User: The target is a MORN repeat variant from Archangiaceae.

Target sequence: MKLYPRTFTTLTVALLTASPALAMDKRQADALCASWKLECPAGATASGGPKDPAGTLECRAVKKGRPVLHGPSVTCADGEGQSWGDYQDGKKQGRHVTLNSDGSWSEENFAGGKLEGRSVEYDARGQLLSEAFFQAGKRHGPSRTYSQGVLTSEETWEKGRKVKKPGKASRQE

Starting minibinder: SRYDRFVEMIGRRLKRRFGVEVVFDPEGRISLFRMPDGVILRFQADPDADDDEAQLAFRDFLREAVGAHLRR

Backbone model:
Amino acid sequence: MKLYPRTFTTLTVALLTASPALAMDKRQADALCASWKLECPAGATASGGPKDPAGTLECRAVKKGRPVLHGPSVTCADGEGQSWGDYQDGKKQGRHVTLNSDGSWSEENFAGGKLEGRSVEYDARGQLLSEAFFQAGKRHGPSRTYSQGVLTSEETWEKGRKVKKPGKASRQE
Amino acid sequence: SRYDRFVEMIGRRLKRRFGVEVVFDPEGRISLFRMPDGVILRFQADPDADDDEAQLAFRDFLREAVGAHLRR
């Protein structure tokens, strides 16, 4: 018989509320670009529309008398999302997606406006092109490049500096 | 840069939807907008602004200058 303290239940809920399910995917971005209706967090107001020259639908708040982005934002072209992500108090937060003109795309993660965690690029067929990891805006961890799905280069970074790999077996022995 | 990709993406929309041609110099962060009536508008992002600040300023210029001109 297993009896869990009540605090375990609370911890599990907290972890689930931080899940990637809060990040906008392409279908949600496309739906925003079709409807031009955006729900904003408290204190922010949706701005943009089908006639907007920027093609952007975004949440704006006023902070110290100036507009800042606060909430989701999407840039649209031809009824589809082309770039989207979330902002908090004028700074990028969470996963941001950018579609490139050649059909490739990138996904970057931000905390407080700085790159944080995994950043990736995909080719137009959805194959991984590159992968890097960031901490407080600086490369930290592996950086990888790929060609047609095959790893072609790997470097390790720490606090924005490339780290020499200690003797690879293939090099020294 | 992310700012450069944003400007290029918006430039394609401006041409397709509004007939505005955009010439972008990424080194100077300078955008020239050739309006349908031949008027040229110029925007330069602050060279010290990060990419997010530059994108917001570019959006504001689009709405306040380019959009206002198109409605004339």
């Amino acid at each position: 018989m297993k009896l869990y303290p009540r605090t375990f239940t609370t911890l599990t809920v907290a972890l689930l509320t931080a899940s990637p399910a809060l990040a906008m995917d392409k279908r949600q971005a496309d739906a925003l670009c079709a409807s031009w209706k955006l729900e904003c967090p408290a204190g922010a107001t949706a701005s943009g529309g089908p006639k907007d020259p920027a093609g952007t639908l975004e949440c704006r708040a006023v902070k110290k008398g100036r507009p800042v982005l606060h909430g989701p934002s999407v840039t649209c072209a031809d009824g589809e999302g082309q770039s989207w992500g979330d902002y908090q108090d004028g700074k990028k937060q969470g996963r941001h997606v950018t579609l490139n003109s050649d059909g490739s795309w990138s996904e970057e993660n931000f905390a407080g406006g700085k790159l944080e965690g995994r950043s990736v690029e995909y080719d137009a067929r959805g194959q991984l092109l590159s992968e890097a990891f960031f901490q407080a805006g600086k490369r930290h961890g592996p950086s990888r490049t790929y060609s047609q799905g095959v790893l072609t280069s790997e470097e390790t970074w720490e606090k924005g500096r490339k780290v020499k790999k200690p003797g690879k077996a293939s090099r020294q022995e | 840069s992310r700012y450069d990709r944003f400007v290029e993406m918006i430039g394609r929309r401006l041409k397709r939807r509004f007939g505005v041609e955009v010439v972008f110099d990424p080194e100077g962060r300078i955008s020239l907008f050739r309006m349908p009536d031949g008027v040229i508008l110029r925007f330069q992002a602050d060279p010290d602004a990060d990419d997010d600040e530059a994108q917001l300023a570019f959006r504001d210029f689009l709405r306040e200058a380019v959009g206002a001109h198109l409605r004339r």

Expert: Every structure and outcome here is a computed prediction, and none is a laboratory measurement.

User: The first design makes R5T in the binder's first helix. What does R5 touch, and what happens?

Expert: The starting binder has no reliable placement on the target, so R5 has no known partners. Predicted binding is essentially unchanged. The placement stays uncertain with threonine, and the starting sequence remains the working design.

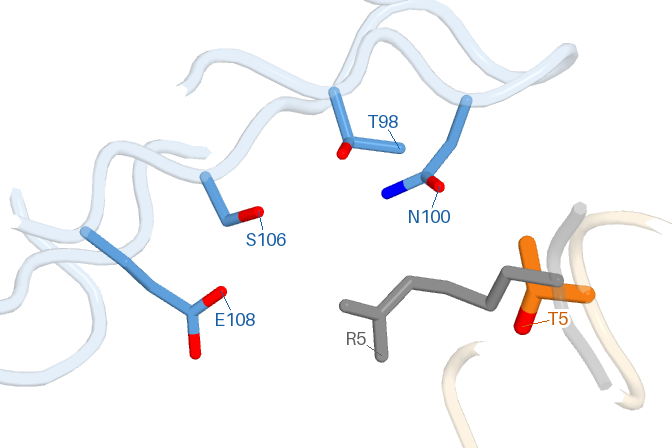
R5T near target T98, N100, S106 and E108, with the old side chain gray, the new one orange and target residues blue. Throughout, dashed lines are the polar contacts of just the one model drawn; some don't hold up in repeat predictions, and the text doesn't count them.

User: What about D52R in the second helix?

Expert: The binder's D52 likewise has no assignable contacts. Reversing its charge is predicted to weaken binding. There is still no dependable pose to explain why, and the substitution is dropped.

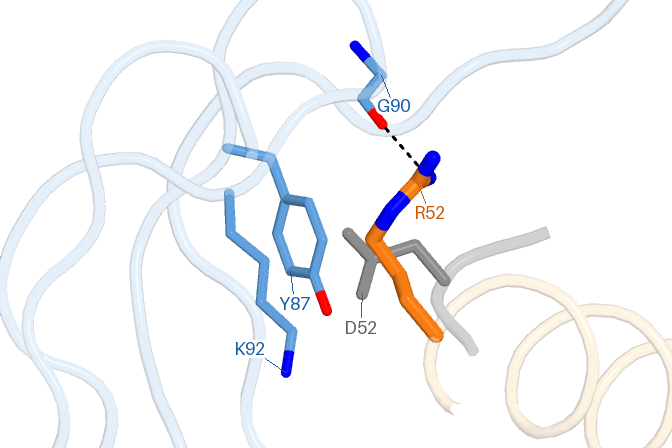
D52R with target Y87, G90 and K92.

User: And R5N together with L14R?

Expert: Both sit in the first helix, with no established partners. The pair gives a predicted loss and is set aside. The binder remains unplaced, and neither substitution can be singled out as the cause.

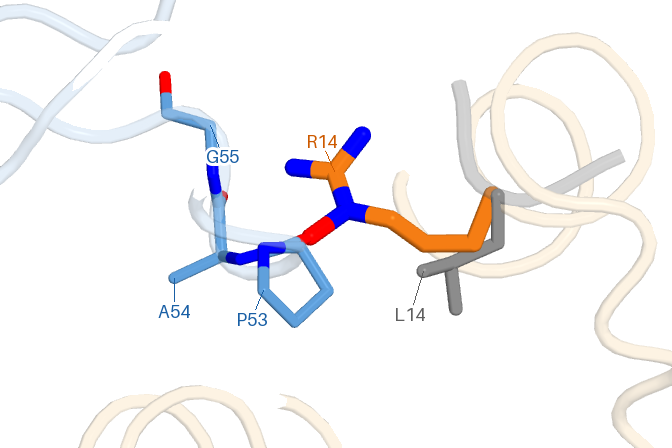
L14R with target P53, A54 and G55.

User: What does R13E do, in the same helix?

Expert: R13's contacts are also unknown. This charge reversal is predicted to improve binding, and it enters the working design. The binder now has a credible pose, with E13 against target A77. The glutamate also lies near the target's negative D78, which should be unfavorable, so its contacts don't explain the gain.

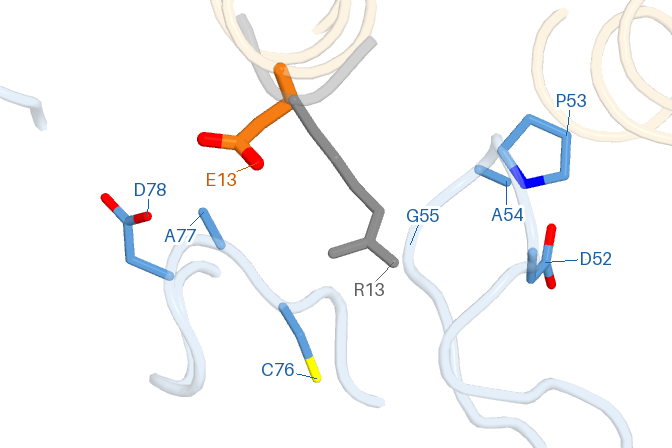
R13E with target D52 through G55 and C76 through D78.

User: Suppose that position becomes aromatic, with E13F.

Expert: E13 rests against A77, close to the like charge of D78. Replacing it brings a large predicted loss, and the pose becomes uncertain again. Removing a possible repulsion is evidently not enough, and the ring may be too bulky here. E13 stays.

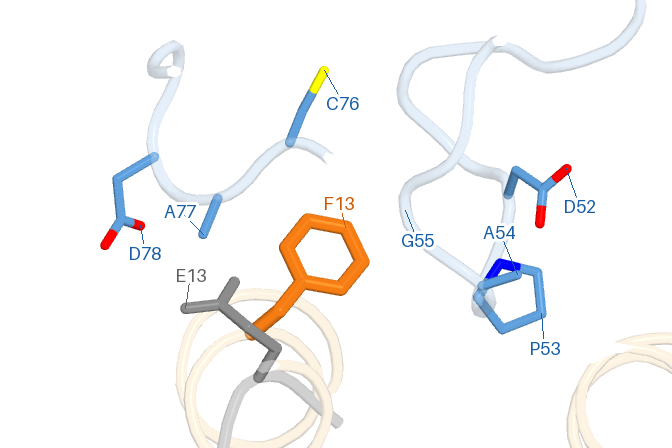
E13F with target D52 through G55 and C76 through D78.

User: How does I10H fare?

Expert: I10, in the first helix, only grazes target A54 and T75. Histidine is predicted to strengthen binding and is carried forward. H10 settles against A54, although binder L56 loses its contact with target L69. The flat ring may fit beside the target's loop better than a branched side chain does.

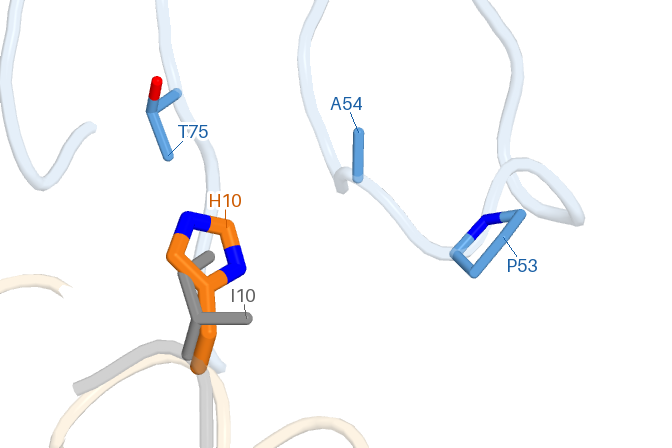
I10H with target P53, A54 and T75.

User: What if E13R is combined with Q44E?

Expert: E13 still lies by A77 and D78, while Q44, in the binder's third strand, makes no lasting target contact. Together the substitutions are predicted to impair binding, so neither is kept.

R13 touches A77 and hydrogen bonds to the backbone of target D52, P53 and C76, while E44 stays off the interface. Binder V66 gains contact with P53, but R17 loses its hydrogen bond to the target D52 backbone and R63 leaves A54. The new bonds may come at the expense of existing ones, though Q44E could also contribute.

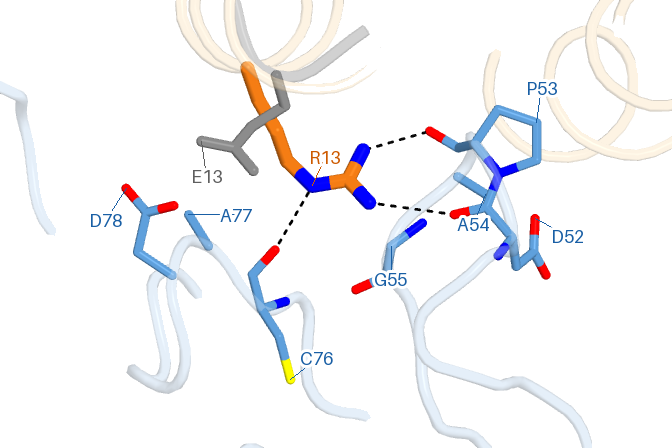
E13R with target D52 through G55 and C76 through D78.

User: What happens with M9R?

Expert: M9 reaches from the first helix to target A77. The result is a predicted loss, and the working design is unchanged. R9 lies against Q82 instead, which suggests that a charged side chain covers the small, nonpolar alanine poorly.

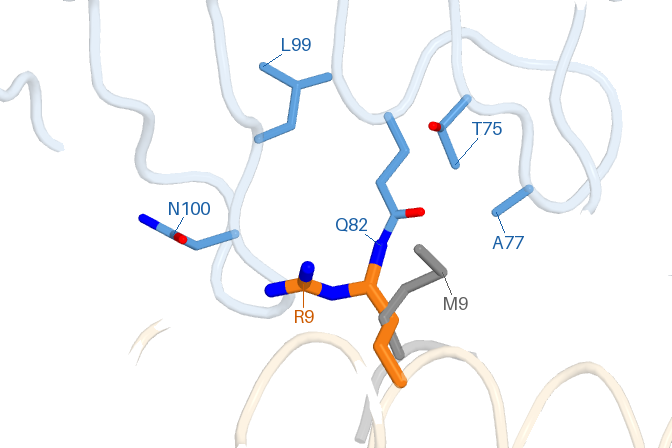
M9R with target T75, A77, Q82, L99 and N100.

User: And M9F?

Expert: Starting again from methionine on A77, this design gives a predicted gain and becomes the working design. F9 spans T75, A77 and Q82, while E13 is no longer as close to A77 or D78. A broad hydrophobic ring probably covers these strands better, and easing the repulsion between E13 and D78 may help.

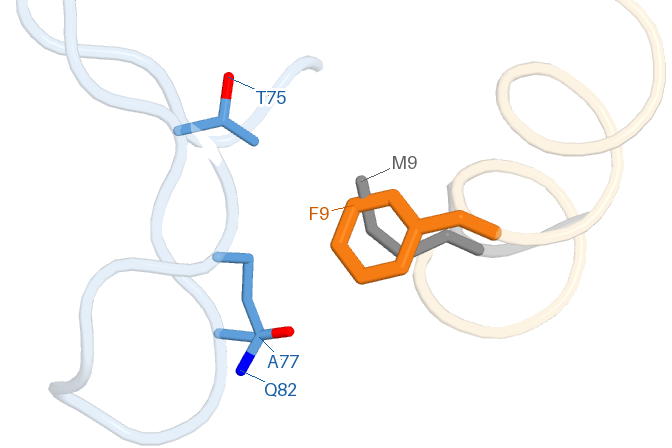
M9F with target T75, A77 and Q82.

User: What does L56F do in the second helix?

Expert: L56 only brushes target L69 and Y87. Phenylalanine is predicted to weaken binding, so this design is set aside. Yet F56 contacts target R60, P67 and L69, and binder R59 gains contact with A54 and T56. Those additions don't account for the loss.

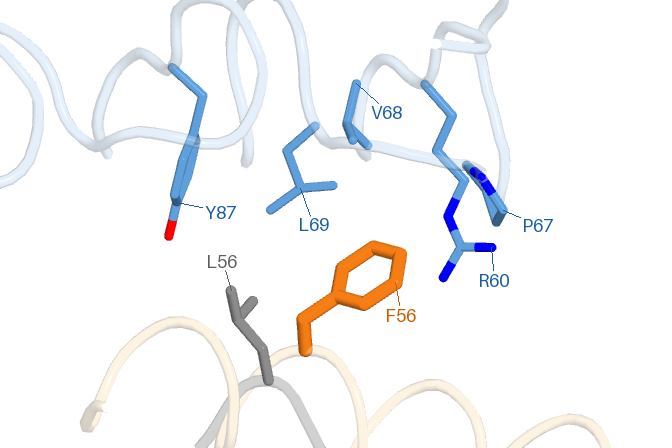
L56F with target R60, P67, V68, L69 and Y87.

User: How about E13I with L62K?

Expert: E13 now only skims A77, while L62, in the second helix, sits against target P53 and A54. The pair is predicted to impair binding severely and is discarded. No reliable pose remains. Putting lysine's charge against a nonpolar patch is a plausible cause, but position 13 has also been sensitive, so either could be responsible.

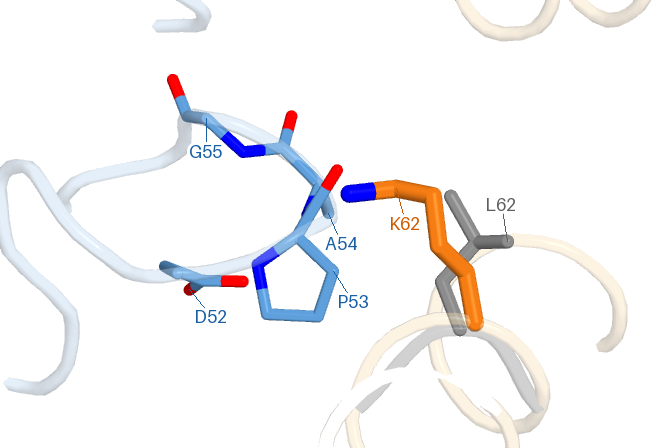
L62K with target D52 through G55, the variant laid onto the earlier design's pose.

User: What comes of Q55L?

Expert: Q55, in the second helix, has only a glancing contact with target K92. Leucine brings a predicted loss and is not kept. It finds no consistent partner, so it may simply leave a hydrophobic group exposed where a polar one is more comfortable.

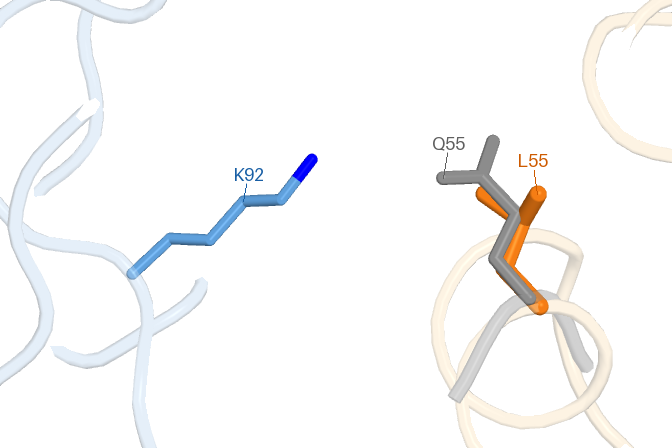
Q55L with target K92.

User: What about L56F together with R63S?

Expert: L56 lightly touches L69 and Y87. R63, on the same helix, lies against target D52 and forms salt bridges with it and E58, but also comes near the target's positive R60. This combination is predicted to strengthen binding, and both substitutions join the working design.

F56 meets target R60 and L69, and S63 hydrogen bonds to target D52. Binder R59 gains contact with T56, and V66 with P53. Since L56F alone gives a predicted loss, R63S makes the difference when F56 is present, perhaps by relieving crowding and repulsion near R60. Its effect without F56 is unknown.

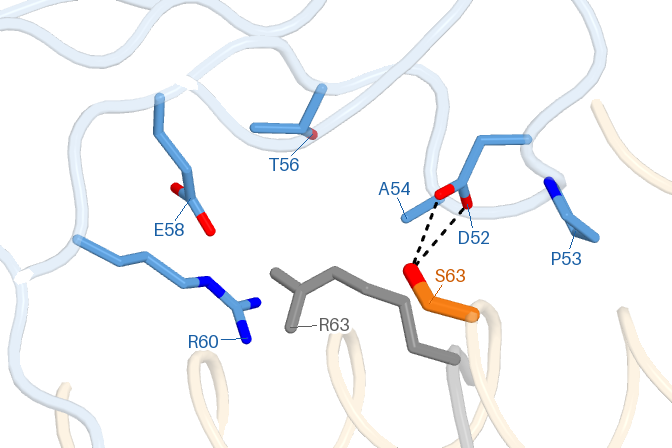
R63S with target D52, P53, A54, T56, E58 and R60.

User: What is the effect of L62T?

Expert: L62 covers target P53 and A54. With threonine, the predicted loss is large, so leucine stays. The binder adopts a different pose, in which T62 has no stable target contact. L62 likely serves as a hydrophobic anchor that a shorter, more polar residue cannot replace, which also fits the design containing L62K.

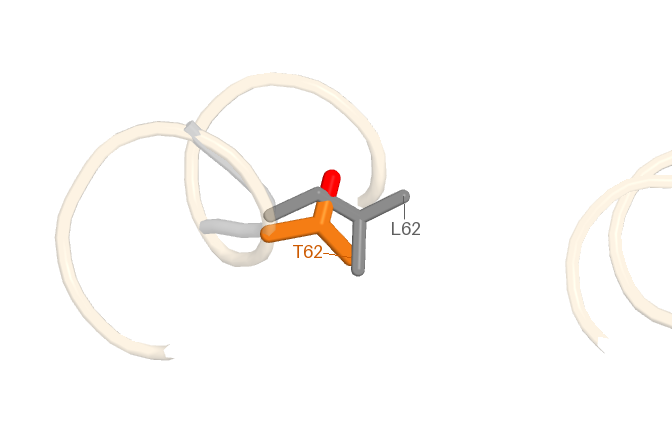
L62T with the old binder laid onto the new pose, where no target residue is close enough to be drawn.

User: And D60L?

Expert: The binder's D60, in the second helix, forms a salt bridge with the target's R60. Leucine is predicted to improve binding and is kept. L60 rests against target P67, so nonpolar contact with the proline ring seems to be worth more than the salt bridge, which may be weakened by exposure to water.

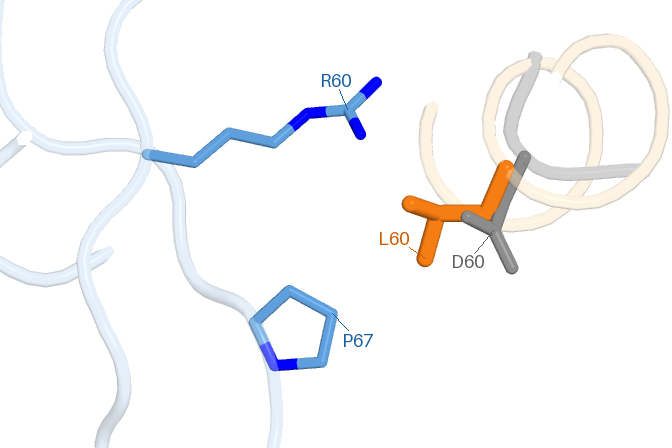
D60L with target R60 and P67.

User: Which design is best overall?

Expert: The one carrying M9F, I10H, R13E, L56F, D60L and R63S. It has a confidently modelled interface and a large predicted gain over the start.

Its sequence is: SRYDRFVEFHGRELKRRFGVEVVFDPEGRISLFRMPDGVILRFQADPDADDDEAQFAFRLFLSEAVGAHLRR

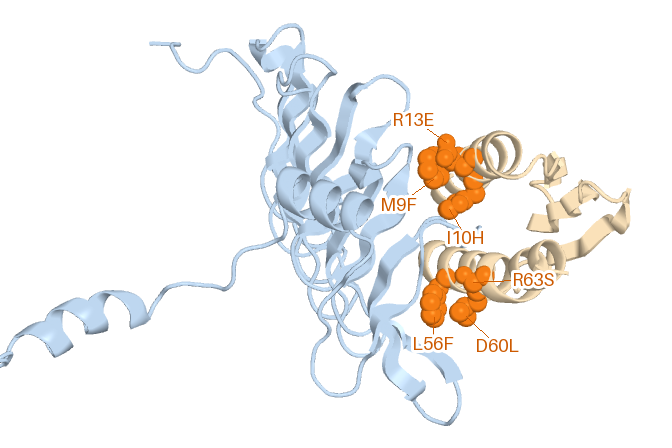
The whole final complex, with the target pale blue, the binder pale orange and side chains that differ from the start as orange spheres.

User: So what does this target want from a binder?

Expert: The predictions favor hydrophobic cover around the target's P53 and A54, supplied by binder L14, F18, V66 and L62, whose leucine looks especially important. They also favor an aromatic ring at binder position 9, across target T75, A77 and Q82. On the target's P67 to L69 stretch, they favor leucine at position 60 and phenylalanine at 56, the latter only when paired with a small polar serine at 63. Histidine at 10 and glutamate at 13 are preferred too, for less clear reasons.

Polar contacts complete the modelled interface, though most are not tested individually. Binder R2, R16 and R59 form salt bridges with target E108, D78 and E58 respectively, and binder D52 pairs with target K92. R17 hydrogen bonds to the backbone of target P50 and D52, and S63 also bonds to target D52.

The predictions argue against arginine at binder positions 9 and 52, phenylalanine at 13, leucine at 55, and a short polar or probably a charged residue at 62. They also caution against judging by contacts alone, since extra packing can accompany a predicted loss, and giving up a salt bridge can accompany a predicted gain.